# Side-chain replacements in a minibinder against a Lysinibacillus DUF2577 protein

The binder covered a surface of the Lysinibacillus DUF2577 family protein made up of an extended N-terminal segment, neighbouring strands and a polar loop near the C-terminus. The starting design was a 92-residue minibinder with two helices and four strands.

Target sequence (possibly one domain of the protein): MATKPAIPKEGSGSSRLIGSIRAVGYNAGGTLKAATITSEHPNLKVLLDVDTLEIDDDIIICNPHLLPYTETVRINGQEATIEYDSKLKAGVRVLVFEPEHQQQLYVLSLSDK

Starting binder: SYYDELKNLVIKFLKSESEKDDEYYLNKIAELFDLMSKEGIVKLGRWLNLFEAEDEDGVERTYYLKVKKLDDSYNVEIAAGKEKYEIVIPKQ

Nothing was measured in the laboratory: all structures and outcomes were computed. Each round modified the best design so far, the incumbent, and was compared with it. Residues belong to the binder unless labelled as the target's.

## 1. K43->L + E52->L

Loop residue K43 made a backbone hydrogen bond to target Q103, while E52, in the first strand, grazed target S14, T31 and K33. The binder bearing both replacements underperformed the incumbent in the prediction and was discarded. No reliable complex emerged. Leucine may have suited these polar surroundings poorly, but neither replacement could be singled out.

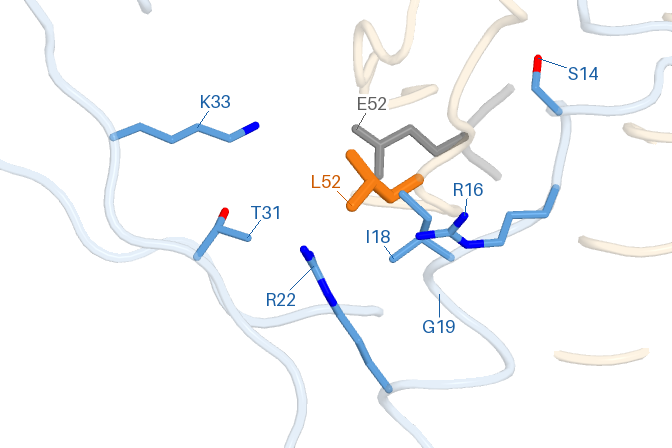
E52->L near target S14, T31 and K33, with the old side chain gray, the new one orange and target residues blue. Each close-up shows one of several predicted models, with close polar atoms joined by dashes; the description keeps to bonds found in a majority of the models.

## 2. D22->Q + K82->E

D22, in the second helix, formed a salt bridge with target K4; loop residue K82 lay against target T52 and made a backbone hydrogen bond to it. Against the incumbent, the pair was predicted to leave a far poorer binder, with no dependable pose. Removing the salt bridge or bringing a carboxylate near target D51 could each have contributed.

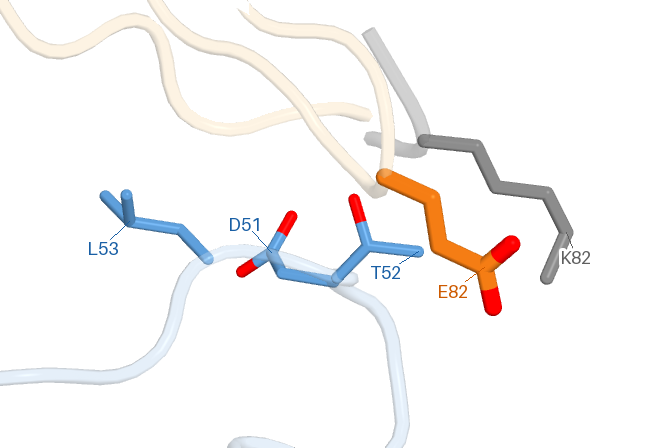
K82->E, laid onto the earlier design's pose, with target D51, T52 and L53.

## 3. N49->T + Y64->R

N49, in the first strand, touched target E100 and paired its backbone with target H101 and Q102. Y64, in the second, rested on target D51, L53 and E98, hydrogen-bonding to the last. The double mutant was expected to bind more avidly and became the incumbent.

T49 kept the backbone pairing, hydrogen-bonded to target E98 and packed along target E98, P99 and E100. R64 formed salt bridges with target D51 and E98, despite the like charge of target K33 nearby. Elsewhere, E56 gained a backbone bond to target I7 and G81 lost one to target T52. A hydroxyl and a cation plausibly complemented this acidic patch, although their contributions were not separated.

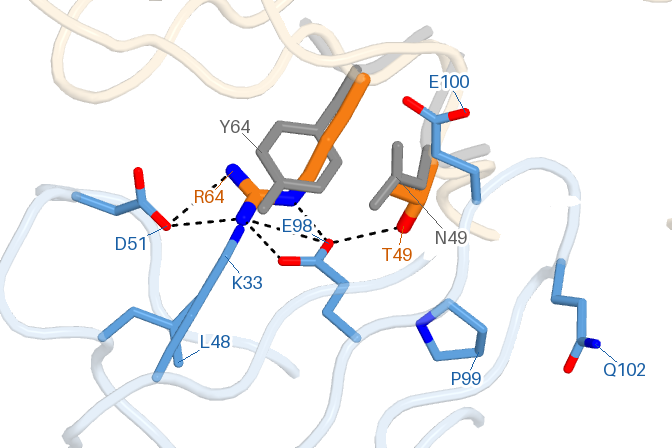
N49->T + Y64->R with target K33, D51, E98, P99 and E100.

## 4. E54->N

E54, in the first strand, paired its backbone with target K9 and both packed against and made a backbone hydrogen bond to target S12. The predicted effect was probably neutral, and the incumbent stayed. N54 kept only the bond to target K9, suggesting that the contacts with target S12 were dispensable.

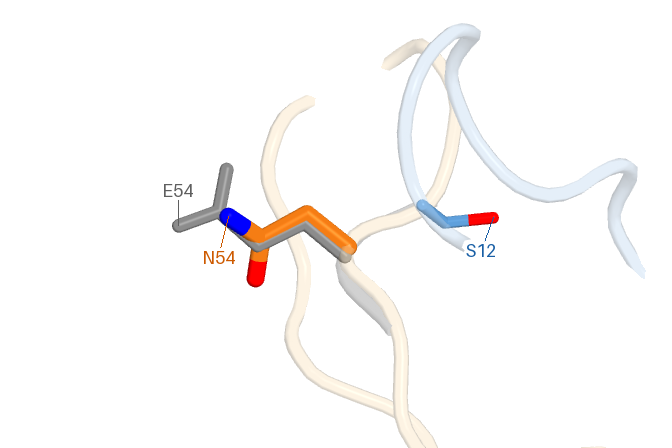
E54->N beside target S12.

## 5. L50->R + E54->N

L50, also in the first strand, made a backbone hydrogen bond to target H101; E54 met target K9 and S12. Computationally, this variant bound far less favorably than the incumbent, and it could not be placed with confidence. Since E54->N alone had been neutral, L50->R was the likely cause. A long, charged side chain may have disturbed the strand's fit.

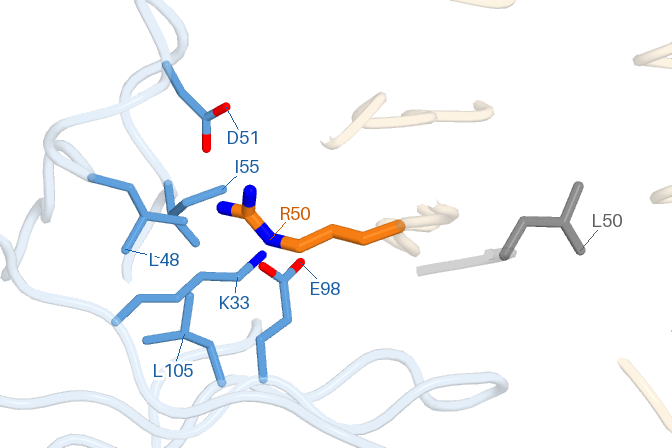
L50->R, laid onto the earlier design's pose, with target K33, L48, D51 and E98.

## 6. F51->L + E52->T

F51 rested on target P8. Its neighbour E52 now hydrogen-bonded to target T31, formed a salt bridge with target K33 and made a backbone bond to target E100, but lay near the like-charged target E98. With both replaced, the binder was predicted to bind about as before, and the incumbent stayed. L51 merely brushed target S15 and E100, while T52 made a backbone bond to target S14. The original contacts were apparently replaceable, perhaps helped by a new hydrogen bond from K7 to target H101.

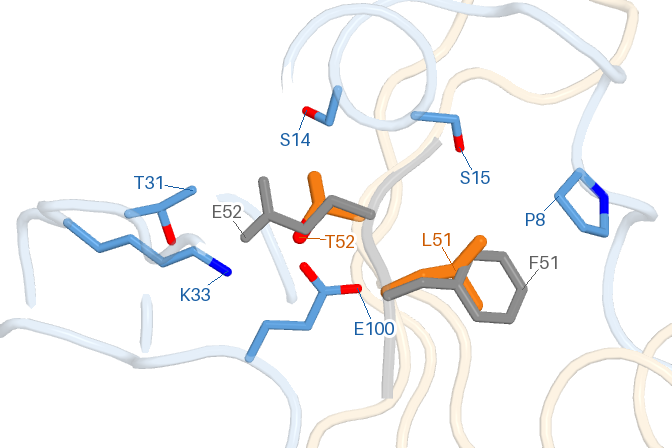
F51->L + E52->T with target P8, S14, T31, K33 and E100.

## 7. T62->I

T62, in the second strand, hydrogen-bonded to target K33. The modelled binder bearing T62->I underperformed the incumbent and was set aside. I62 still touched the lysine but could not hydrogen-bond to it, and E52 lost its hold on target T31. As both side chains are β-branched, the missing hydroxyl was the likeliest explanation.

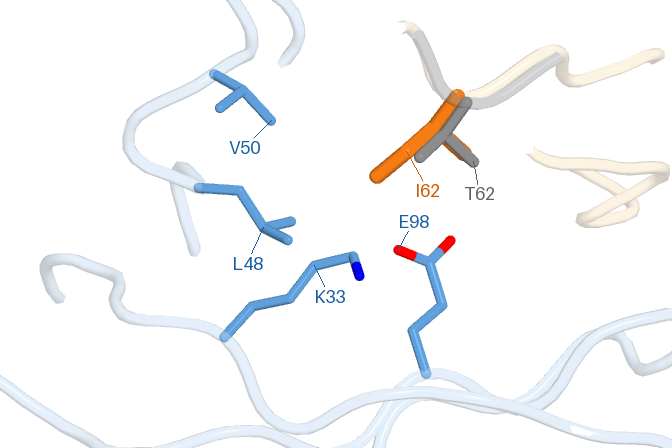
T62->I with target K33, L48, V50 and E98.

## 8. F13->I + E54->V

F13, in the first helix, lay against target K4 and made a backbone bond to it; E54 contacted target K9 and S12. The pair was predicted to leave binding essentially unchanged and was not retained. I13 lost its packing but kept its backbone bond, V54 still paired with target K9 and touched target S12, and A53 reached target P8. The main chain seemed to matter more than either original side chain.

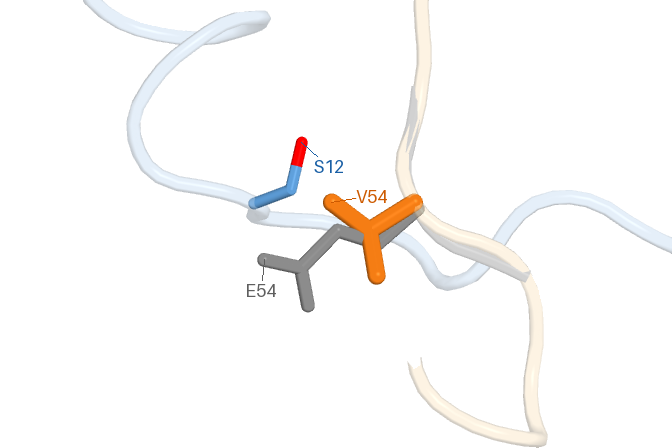
E54->V beside target S12.

## 9. E19->L + G45->M

E19, in the second helix, had no persistent target contact, and loop residue G45 only skimmed target D58. The mutant was expected to bind far less avidly than the incumbent and yielded no credible pose. The contacts did not explain this; the loop may have needed glycine's conformational freedom, but that replacement was not tested alone.

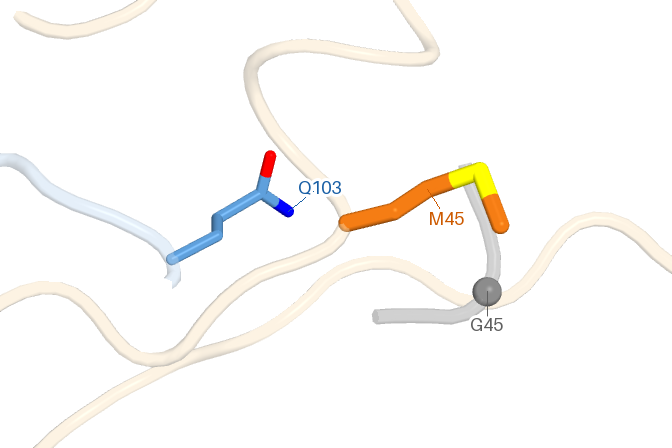
G45->M, laid onto the earlier design's pose, near target Q103.

## 10. E54->Q + R64->Q

E54 contacted target K9 and S12, and R64 formed salt bridges with target D51 and E98. The prediction was a probable large impairment, with no trustworthy pose. Position 54 had tolerated asparagine and valine, so suspicion fell on the loss of arginine's charge, although R64->Q was not isolated.

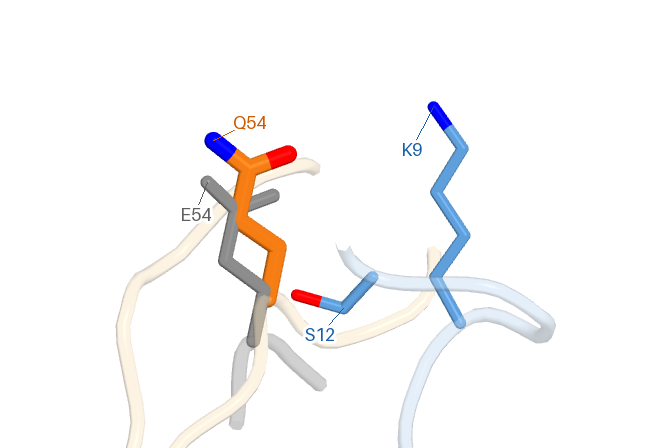
E54->Q with target K9 and S12.

## 11. K43->R + A53->L

K43 made its backbone bond to target Q103, and A53, in the first strand, touched target S12. Computationally, the variant bound comparably to the incumbent, which stayed. R43 preserved both charge and bond, while L53 packed against target P8 instead, apparently an even exchange.

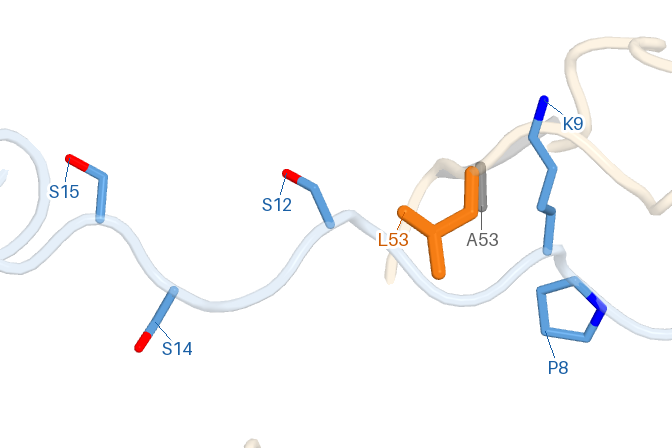
A53->L with target P8, K9 and S12.

## 12. E52->Q

E52 engaged target T31, K33 and E100 while lying near target E98. With glutamine there, the binder was predicted to bind as before, and the incumbent stayed. Q52 retained only the backbone bond to target E100. Losing the attraction to target K33 may have been balanced by relief from repulsion by target E98.

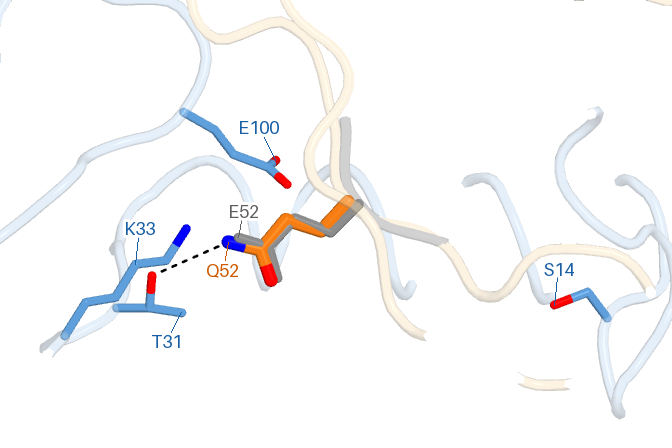
E52->Q with target S14, T31, K33 and E100.

## 13. E52->N + E56->D

E52 had the contacts just described, and loop residue E56 lay against target I7, with the two backbones hydrogen-bonded. The binder bearing both replacements outperformed the incumbent in the prediction and succeeded it. N52 kept the backbone bond to target E100 and added another hydrogen bond to that residue. D56 only grazed target I7 and K9, and D55 lost contact with target A6. The shorter amide may have reached target E100 better than glutamine had, but a contribution from D56 could not be excluded.

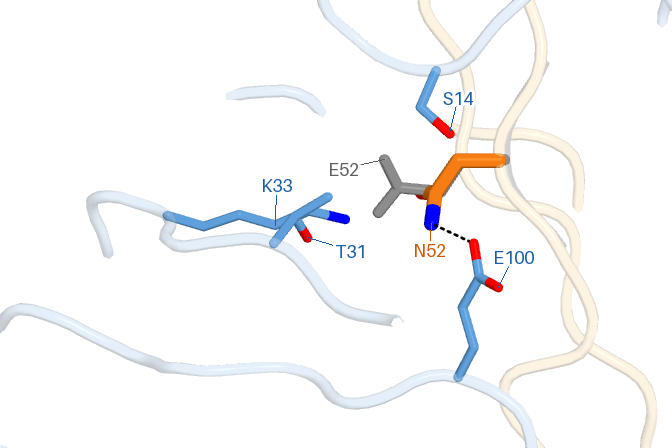
E52->N with target S14, T31, K33 and E100.

## 14. E54->M + A80->R

E54 paired with target K9 and contacted target S12; A80, in the third strand, sat against target P5. The replacements were predicted to leave a poorer binder and were dropped. M54 kept the backbone pairing, but R80 made only glancing contact with target P5 and A6, and R61 lost its packing on target A6. Arginine may have been too large for alanine's place, though methionine could have shared the blame.

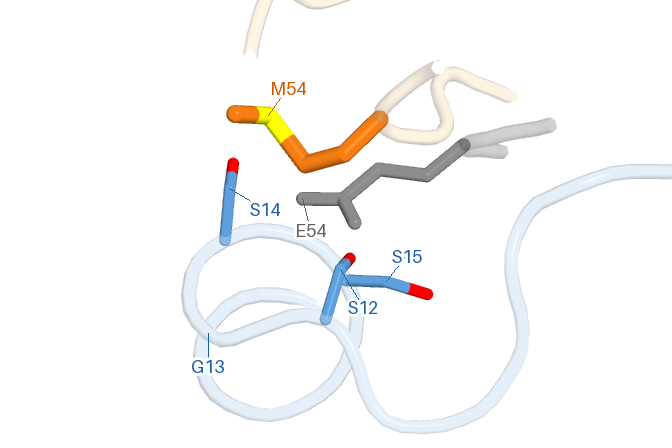
E54->M with target S12, G13, S14 and S15.

## 15. L48->H

L48, in the first strand, packed across target H101, Q102 and Q103. The L48->H mutant was expected to bind far less avidly than the incumbent, and its placement was uncertain. A polar, planar ring probably could not reproduce leucine's nonpolar fit against this loop.

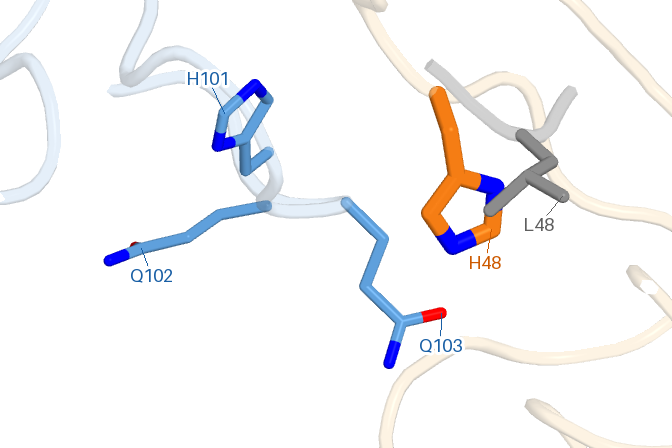
L48->H with target H101, Q102 and Q103.

## 16. A79->T

A79, in the third strand, had no lasting target contact in the incumbent. The prediction was a probable improvement, and the replacement was carried forward. T79 only brushed target L53, too little to explain the gain; threonine's preference for β-strands may have steadied the sheet.

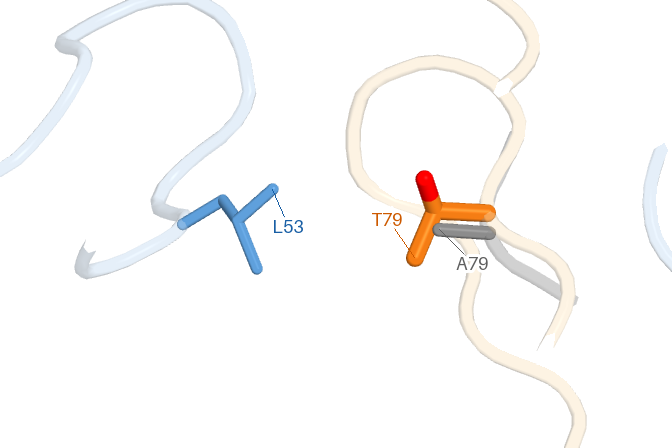
A79->T beside target L53.

## 17. K69->E + P90->K

Neither K69, in the second strand, nor P90, in the fourth, was in steady contact with the target. Computationally, the variant bound less favorably than the incumbent and was rejected. The new residues also stayed clear, but R46 lost its packing on target D58 and R64 its packing on target D51, while K82 gained a backbone bond to target T52. The effect was presumably indirect.

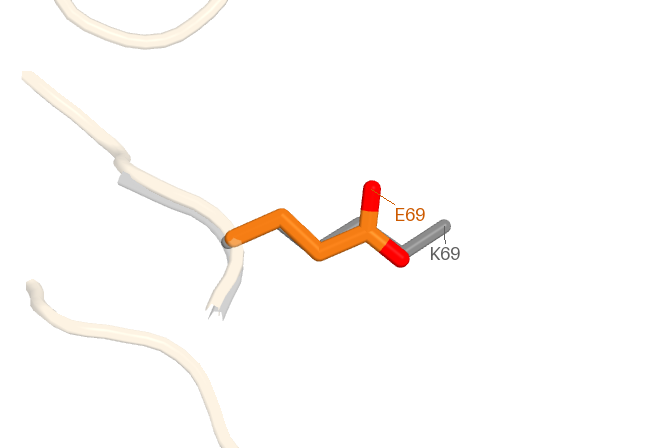
K69->E, with no target residue close enough to be drawn.

## 18. I11->E

I11, in the first helix, rested on target P8. With glutamate there, the binder was predicted to bind much as before, and the incumbent stayed. E11 still packed against the proline, suggesting that its methylene groups sufficed.

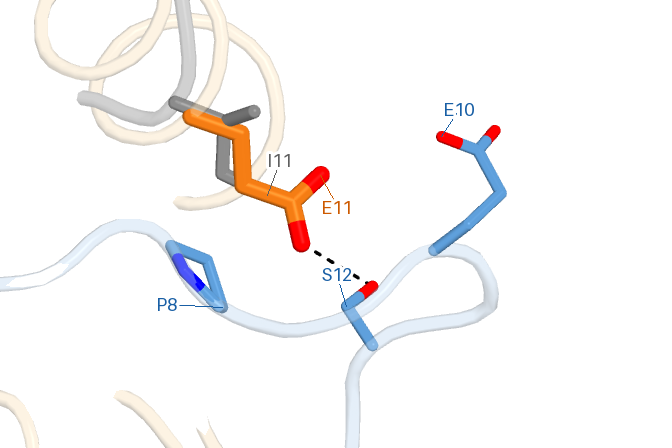
I11->E with target P8, E10 and S12.

## The best design and the target's preferences

The best design, reached in round 16, carried N49->T + E52->N + E56->D + Y64->R + A79->T. It was predicted to bind far better than the start, with a confidently modelled interface.

Final binder: SYYDELKNLVIKFLKSESEKDDEYYLNKIAELFDLMSKEGIVKLGRWLTLFNAEDDDGVERTYRLKVKKLDDSYNVEITAGKEKYEIVIPKQ

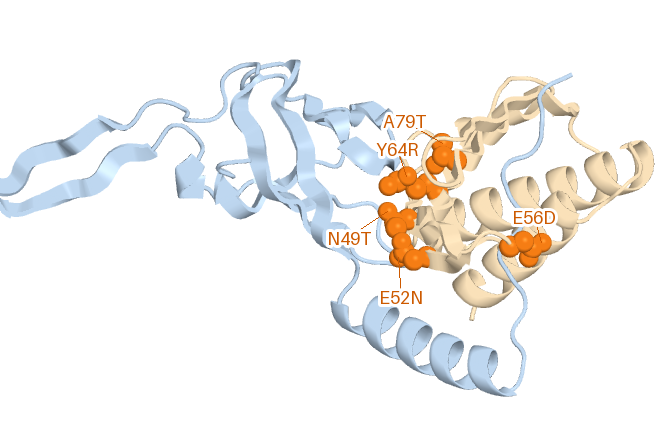
The whole final complex, with the target pale blue, the binder pale orange and side chains that differ from the start as orange spheres.

The predictions favored a first strand fitted closely to the target's E98–Q103 stretch, with leucine at 48 and 50, threonine at 49 and a short neutral amide at 52. Beside it, they favored arginine at 64 for target D51 and E98, a hydroxyl at 62 for target K33, and threonine at 79. Support for 49, 52 and 64 came from paired replacements, as did the case for keeping D22 opposite target K4, K82 near target D51, glycine at 45 and a small residue at 80. Positions 11, 13, 51, 53 and 54 tolerated the changes tried in at least some variants.

The clearest choices to avoid were histidine at 48, arginine at 50 and isoleucine at 62. The predictions also cautioned against neutralizing R64, and against assuming that residues away from the interface could be changed freely.